# Shaping a nanobody interface against a carrier domain

The target is a carrier domain-containing protein from Micromonospora, possibly represented here by just one domain. Its binding site combines a largely hydrophobic helical surface with a short strand and adjoining loops.

Target sequence: MTTVDATRSEIVSRVTQWARDVFHAPAAEVDETTVLMDIEGADSIRMLHLLGRLEAHYGVVLMAEDTWVPATVGELAEDLRQAVGRRPVDG

Starting nanobody sequence: EVQLVESGGGLVQAGGFLRLSCELRGSTFGLNNMAWFRQAPGKEREFVAGMDDEPLYTEFVKGRFTISRDNAKSTVYLQMSSLKPEDTAIYFCARITIEVTEGGFKIDFYWGRGTQVTVSS

This is the structural model for those sequences.
């Protein structure tokens, strides 16, 4: 794993890029205010794929016992930023 | 009543293979939004593979595991090959729905009971 830059802004960019990719929506207008489930192509399995990809990249756990996802890209990015701050030592 | 019935787990040596099955009983809903998760002792449950229109896999298992389905038997499969001790876990089948809530959305899981996979060196 390369050095991961975990600023909120850079996480927003990555979530945006990967949402377009995973949801097959390359032309979608996505920014941090965008509601994830409103992105064209969003569905349950694609959402799990996106979350799993983000978990692998940042070395964090997002899908726990009470799995809920905040509505927007920006809110998800903030959850990721906080989770990276608590990253397990033996990743 | 809707039930997910997993089978196919067991003890296998490293490098071996197993085929897990998950039968959806008591429903005619079809096999969309089905997924496999796993949980190792002391760890959180993690996504392994999912099936909608096409299979999706977590990075750690891509190339070694294959998800498929047989709609006539209402069954989803996870074919596991090149198994490693790190794959040791309880494997759960799930059907997923999403519920929009205030402030976000909730991913609702209808879980099976799980099947133990143990990979020995």
């Amino acid at each position: 794993m390369t050095t991961v830059d975990a600023t909120r802004s850079e996480i927003v960019s990555r979530v945006t890029q990967w949402a377009r990719d995973v949801f097959h929506a390359p032309a979608a207008e996505v920014d941090e205010t965008t509601v994830l489930m409103d992105i064209e192509g969003a569905d349950s399995i694609r959402m799990l794929h996106l979350l799993g990809r983000l978990e692998a990249h940042y070395g964090v756990v997002l899908m726990a016992e009470d799995t809920w996802v905040p509505a927007t890209v920006g809110e998800l990015a903030e959850d990721l930023r906080q989770a990276v701050g608590r990253r397990p030592v033996d990743g | 009543e809707v039930q997910l019935v997993e089978s196919g787990g067991g003890l296998v040596q490293a490098g071996g293979f197993l085929r897990l099955s998950c039968e959806l009983r008591g429903s005619t809903f079809g096999l969309n939004n089905m997924a496999w998760f796993r949980q190792a002792p002391g760890k959180e449950r993690e996504f392994v593979a999912g099936m909608d229109d096409e299979p999706l896999y977590t990075e750690f298992v891509k190339g070694r595991f294959t998800i498929s389905r047989d709609n006539a038997k209402s069954t989803v499969y996870l074919q596991m090959s090149s198994l490693k001790p790190e794959d040791t876990a309880i494997y759960f089948c799930a059907r997923i729905t999403i519920e929009v809530t205030e402030g976000g959305f909730k991913i609702d899981f209808y879980w099976g009971r799980g099947t133990q996979v143990t990979v020995s060196s």

All structures and binding effects described here are predicted by computation, not measured. Residues are numbered sequentially along each chain, without an antibody scheme. Each candidate is made from the best design so far, the incumbent, and compared with it. Substitutions always belong to the binder.

## CDR3 and its surroundings

At the start, the binder's CDR3 loop forms backbone hydrogen bonds with target Thr67 and Val69 and rests against target Met37, Ser44 and Leu48. CDR2 meets target Ile45.

The first candidate, Gly50Phe/Ile98Gln/Gly103Phe, leaves predicted binding about the same. The pose shifts, and binder Phe50 settles against target Ile45 and Leu48, while Phe103 only grazes the target. Binder Gln98 keeps target Ser44 but loses Met37. Gains and losses may cancel, and the starting design remains the incumbent.

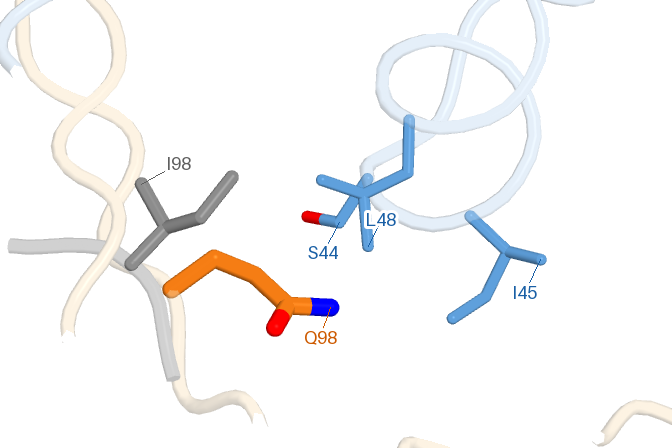
Ile98Gln near target Ser44, Ile45 and Leu48, with the old binder laid onto the new pose, the old side chain gray, the new one orange and target residues blue. Only one of the repeated predictions is pictured each time, with dashes for its possible hydrogen bonds; the text goes by what most predictions agree on, which may be fewer bonds.

With Ile98Ser/Phe105Gln/Ile107Val, predicted binding is essentially unchanged. Binder positions 98 and 105 give up their close packing, and the backbone hydrogen bond to target Val69 disappears, although binder Val107 keeps the one to target Thr67. New framework contacts with target Ile45, Ala56 and Met63 may compensate. None of these substitutions is kept.

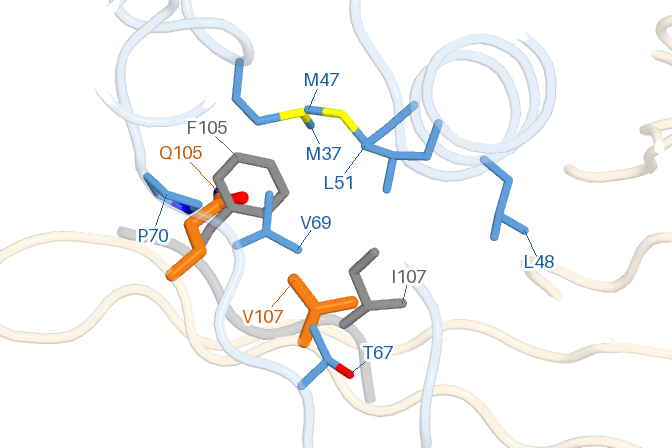
Phe105Gln and Ile107Val among target Met37, Met47, Thr67 and Val69.

Ile98Leu is predicted to boost binding and gives a new incumbent. Leucine touches target Met37 and Ser44, just as isoleucine does, while binder Phe37 gains contact with target Met63. Moving the side chain's branch farther from the backbone may improve the fit, but the local contacts do not reveal a cause.

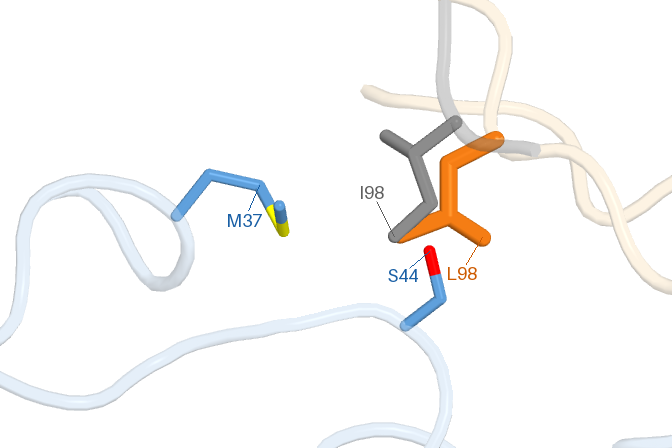
Ile98Leu beside target Met37 and Ser44.

## The loops facing the helix and strand

Thr58Met makes predicted binding far stronger and is carried forward. Threonine at this CDR2 position has no steady partner, whereas methionine lies against Gly52 and Arg53 in the target's helix. Glycine leaves a helix surface open, and a long, flexible, nonpolar side chain plausibly covers that space and the hydrocarbon stem of the arginine. Binder Phe47 also gains contact with target Leu48.

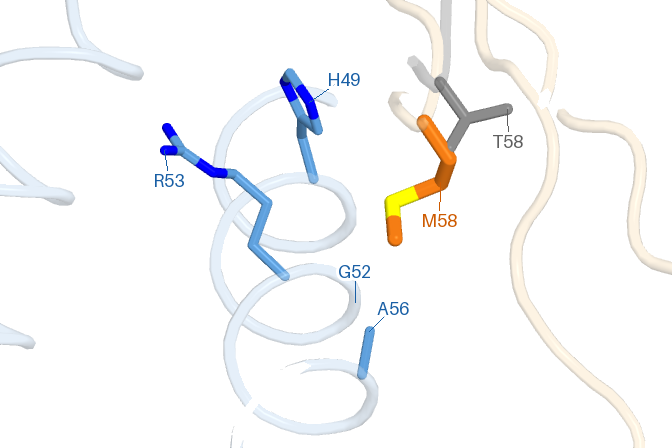
Thr58Met with target His49, Gly52, Arg53 and Ala56.

Phe105Ile has little effect on predicted binding and is set aside. In CDR3, isoleucine loses target Met47 but retains Met37 and Val69, including the backbone hydrogen bond to the latter. An aromatic ring therefore seems dispensable here.

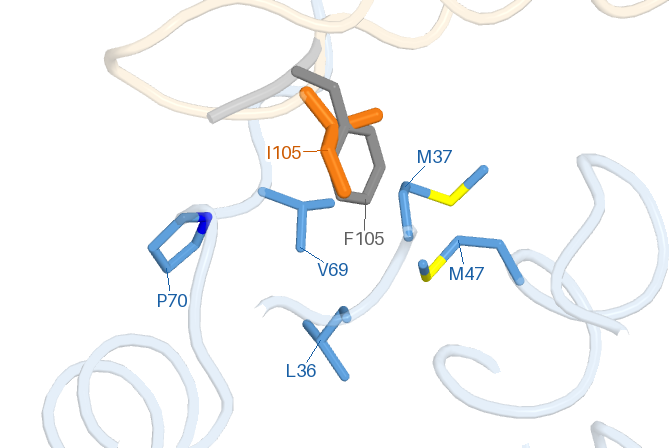
Phe105Ile among target Leu36, Met37, Met47 and Val69.

Asn33Asp, in CDR1, leaves predicted binding level with the incumbent's and is not adopted. Both side chains form a hydrogen bond with target Ser44, so the added charge appears to offer no advantage.

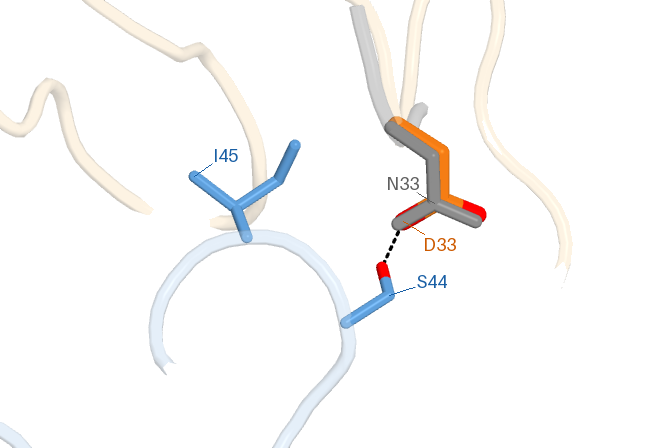
Asn33Asp next to target Ser44 and Ile45.

Gly50Asn/Leu56Phe/Met58Pro is a far poorer predicted binder and is discarded. Binder Pro58 loses the methionine's hold on target Gly52 and Arg53. Binder Phe56 reaches those residues instead but leaves target Ile45 and Arg46, while binder Asn50 remains marginal. Framework contacts with target Leu48, Val61 and Met63 also vanish. Losing methionine is a likely contributor, given its earlier effect, but the substitutions are not separated.

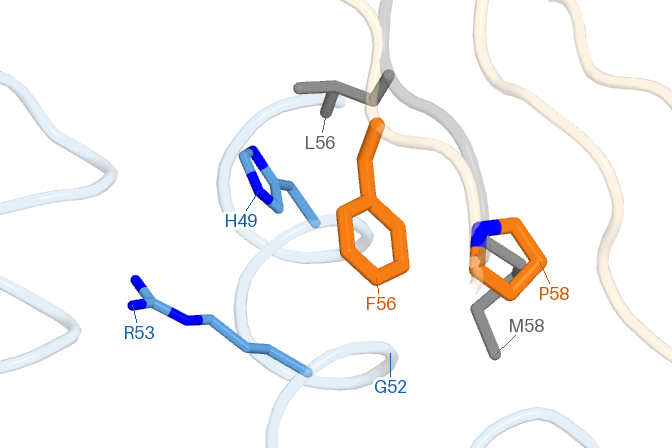
Leu56Phe and Met58Pro near target His49, Gly52 and Arg53, with the old binder laid onto the new pose.

For Gly104Trp, predicted binding is about the same, and the incumbent stands. Tryptophan turns this CDR3 position's glancing approach into close contact with target Trp68, Val69 and Pro70, while binder Glu54 loses a hydrogen bond to target His24. Added packing evidently does not guarantee a better prediction.

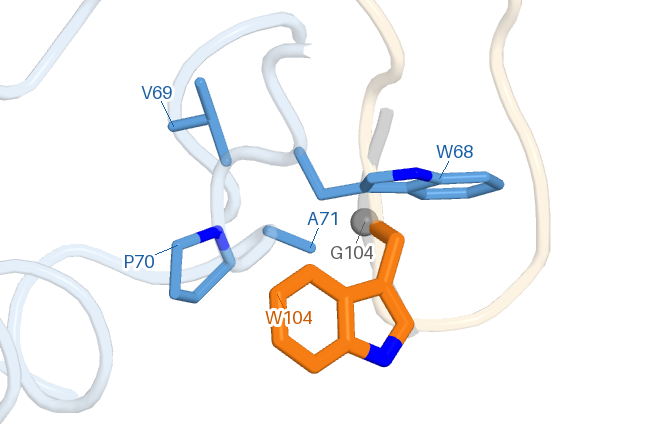
Gly104Trp alongside target Trp68, Val69, Pro70 and Ala71.

Leu56Val improves predicted binding, and this candidate becomes the incumbent. The shorter CDR2 side chain keeps target Ile45 and His49 but releases Arg46. Nearby, binder Asp52 loses its packing and Glu54 its hydrogen bond. Compact valine may sit more comfortably against the helix, although these lost contacts do not explain the gain.

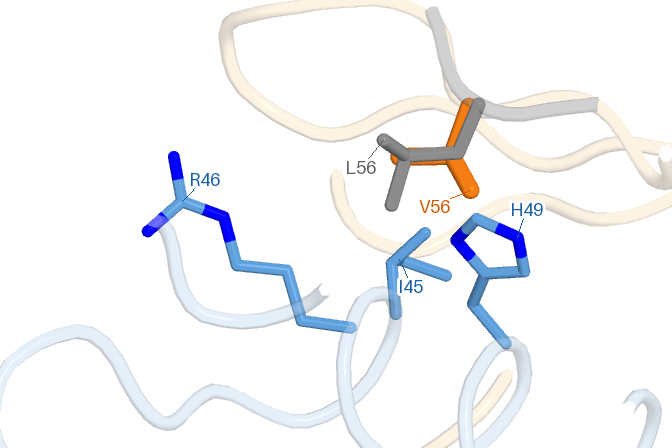
Leu56Val with target Ile45, Arg46 and His49.

## Polar contacts around the site

Glu54Val makes no appreciable difference to predicted binding and is not retained. In this incumbent the CDR2 glutamate only brushes target His24, and valine finds no steady partner, suggesting that the position contributes little.

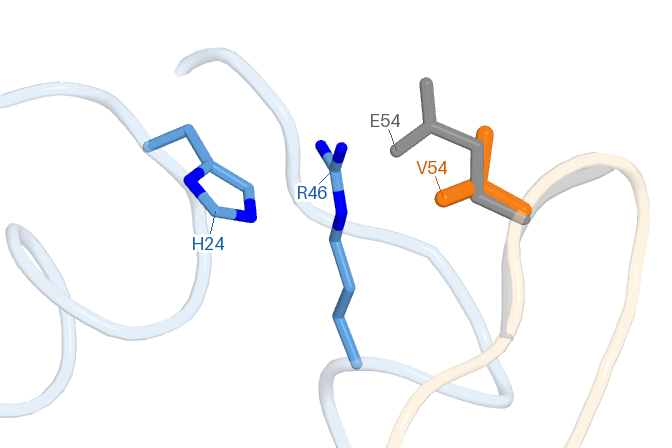
Glu54Val near target His24 and Arg46.

Tyr57Trp/Gly103His/Phe105Tyr is predicted to diminish binding, so the incumbent stays. Binder Trp57 preserves a backbone hydrogen bond to target His49, but binder His103 loses the one glycine makes with target Ala71. Binder Tyr105 trades target Met47 for Ala71, and binder Val56 loses target Ile45. Glycine may permit a backbone shape that histidine disfavors, although Gly103Phe is tolerated in an earlier combination and no single cause is isolated.

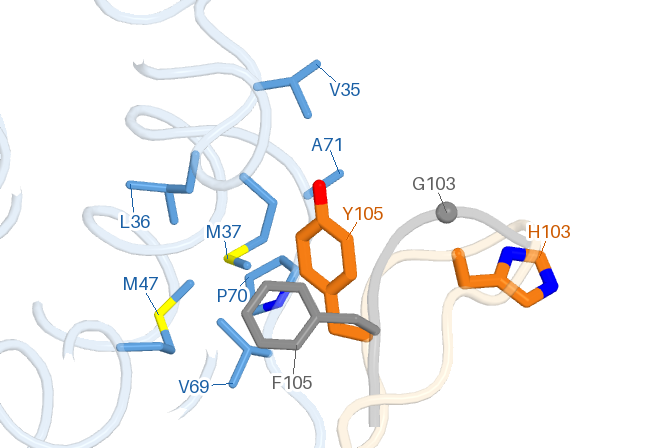
Phe105Tyr and Gly103His among target Met37, Met47, Val69, Pro70 and Ala71.

Predicted binding holds steady with Asp52Ser. In CDR2, serine replaces a close approach between negative charges with a hydrogen bond to target Asp43, and it touches target Ile45. However, binder Asp53 now approaches that same aspartate while forming a salt bridge with target Arg46. The repulsion may simply have moved, and the substitution is dropped.

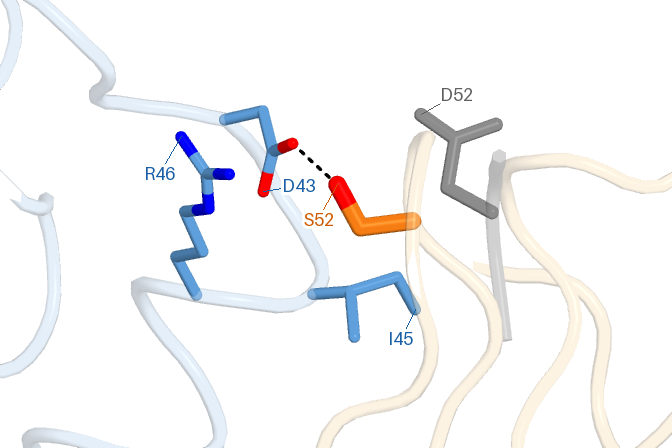
Asp52Ser beside target Asp43, Ile45 and Arg46.

Asn33His is neither a better nor a poorer predicted binder and is also left behind. Histidine maintains the hydrogen bond to target Ser44, whose hydroxyl can donate or accept and appears to tolerate varied polar partners.

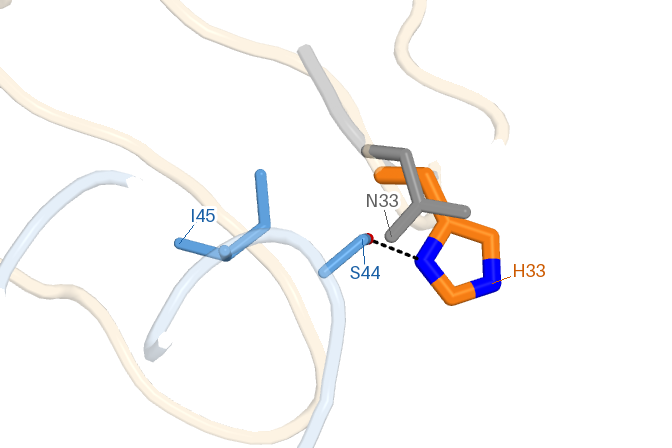
Asn33His next to target Ser44 and Ile45.

## CDR3 along the target's strand

Gly104Phe leaves predicted binding effectively unchanged and is not kept. Like tryptophan, phenylalanine covers target Trp68, Val69 and Pro70, which glycine only skims. Binder Thr101 loses its hydrogen bond to target Trp68, perhaps offsetting the new packing.

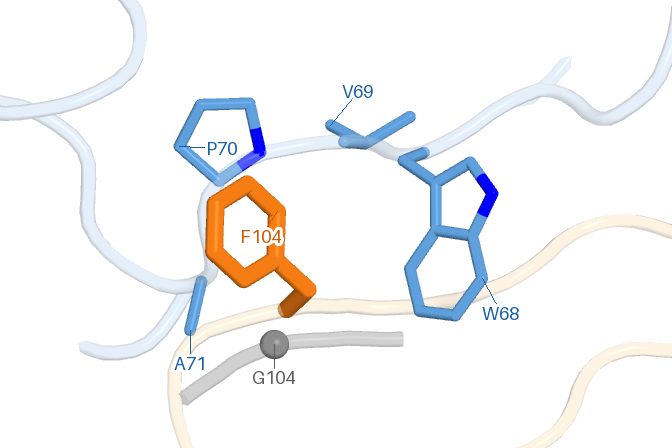
Gly104Phe alongside target Trp68, Val69, Pro70 and Ala71.

With Phe109Ser, predicted binding is again similar, and the incumbent remains. Serine abandons the ring's contacts with target Leu48 and Met63, and hydrogen bonds to target His49, Thr67 and Trp68 are lost elsewhere. Compensation may come from new packing against target Ile45 and Leu51 and a salt bridge between binder Lys106 and target Asp66.

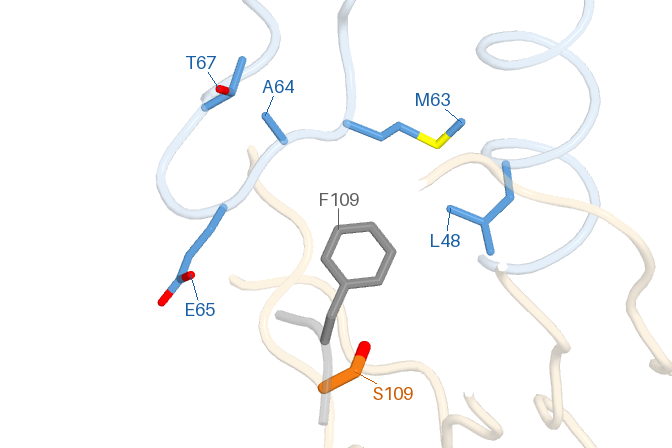
Phe109Ser with target Leu48, Met63 and Thr67.

Thr97Ser/Gly104Trp/Phe105Ile is a better predicted binder and replaces the incumbent. Binder position 97 has no steady target contact before or after. Binder Trp104 lies across target Trp68, Val69 and Pro70, while binder Ile105 keeps the phenylalanine's contacts and adds target Leu36 and Ala71. Binder Val100 and Lys106 gain target Met37 and Trp68, respectively. Gly104Trp and Phe105Ile are each neutral alone on an earlier incumbent, so the gain could reflect cooperation, an indirect effect of Thr97Ser or the changed background.

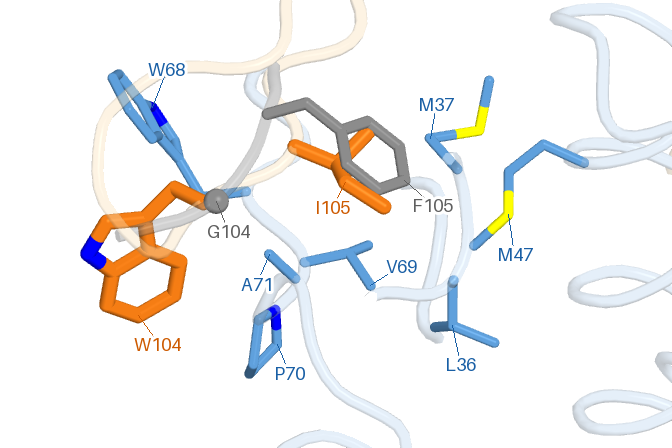
Phe105Ile and Gly104Trp among target Leu36, Met37, Met47, Trp68, Val69 and Pro70.

## The whole interface

The best design overall carries Leu56Val/Thr58Met/Thr97Ser/Ile98Leu/Gly104Trp/Phe105Ile. Its predicted binding is far stronger than the starting nanobody's, and its interface is modelled with confidence.

Final sequence: EVQLVESGGGLVQAGGFLRLSCELRGSTFGLNNMAWFRQAPGKEREFVAGMDDEPVYMEFVKGRFTISRDNAKSTVYLQMSSLKPEDTAIYFCARISLEVTEGWIKIDFYWGRGTQVTVSS

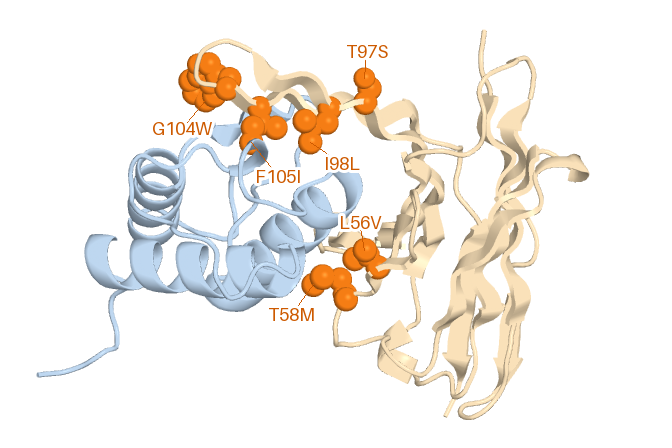
The final complex, with the target pale blue, the binder pale orange and side chains that differ from the start as orange spheres.

The predictions favor a binder that covers the target's helical surface with nonpolar side chains while pairing with its strand. The clearest preference is for methionine at binder position 58, over target Gly52 and Arg53. Compact valine is favored at binder position 56, against target Ile45 and His49, and leucine at 98, beside target Met37 and Ser44. The binder's framework residues Phe37 and Phe47 help cover target Leu48.

Along the strand and the loop beyond it, binder Gly103, Ile105 and Ile107 supply backbone hydrogen bonds. Tryptophan at 104 and isoleucine at 105 show a predicted benefit only in the combination that includes serine at 97.

The predictions argue against the combination that puts proline at binder position 58 with larger residues at 50 and 56, and against enlarging 57, 103 and 105 together. They offer little reward for polar exchanges at 33 or 52, a nonpolar residue at 54, or an aromatic ring added alone at 104.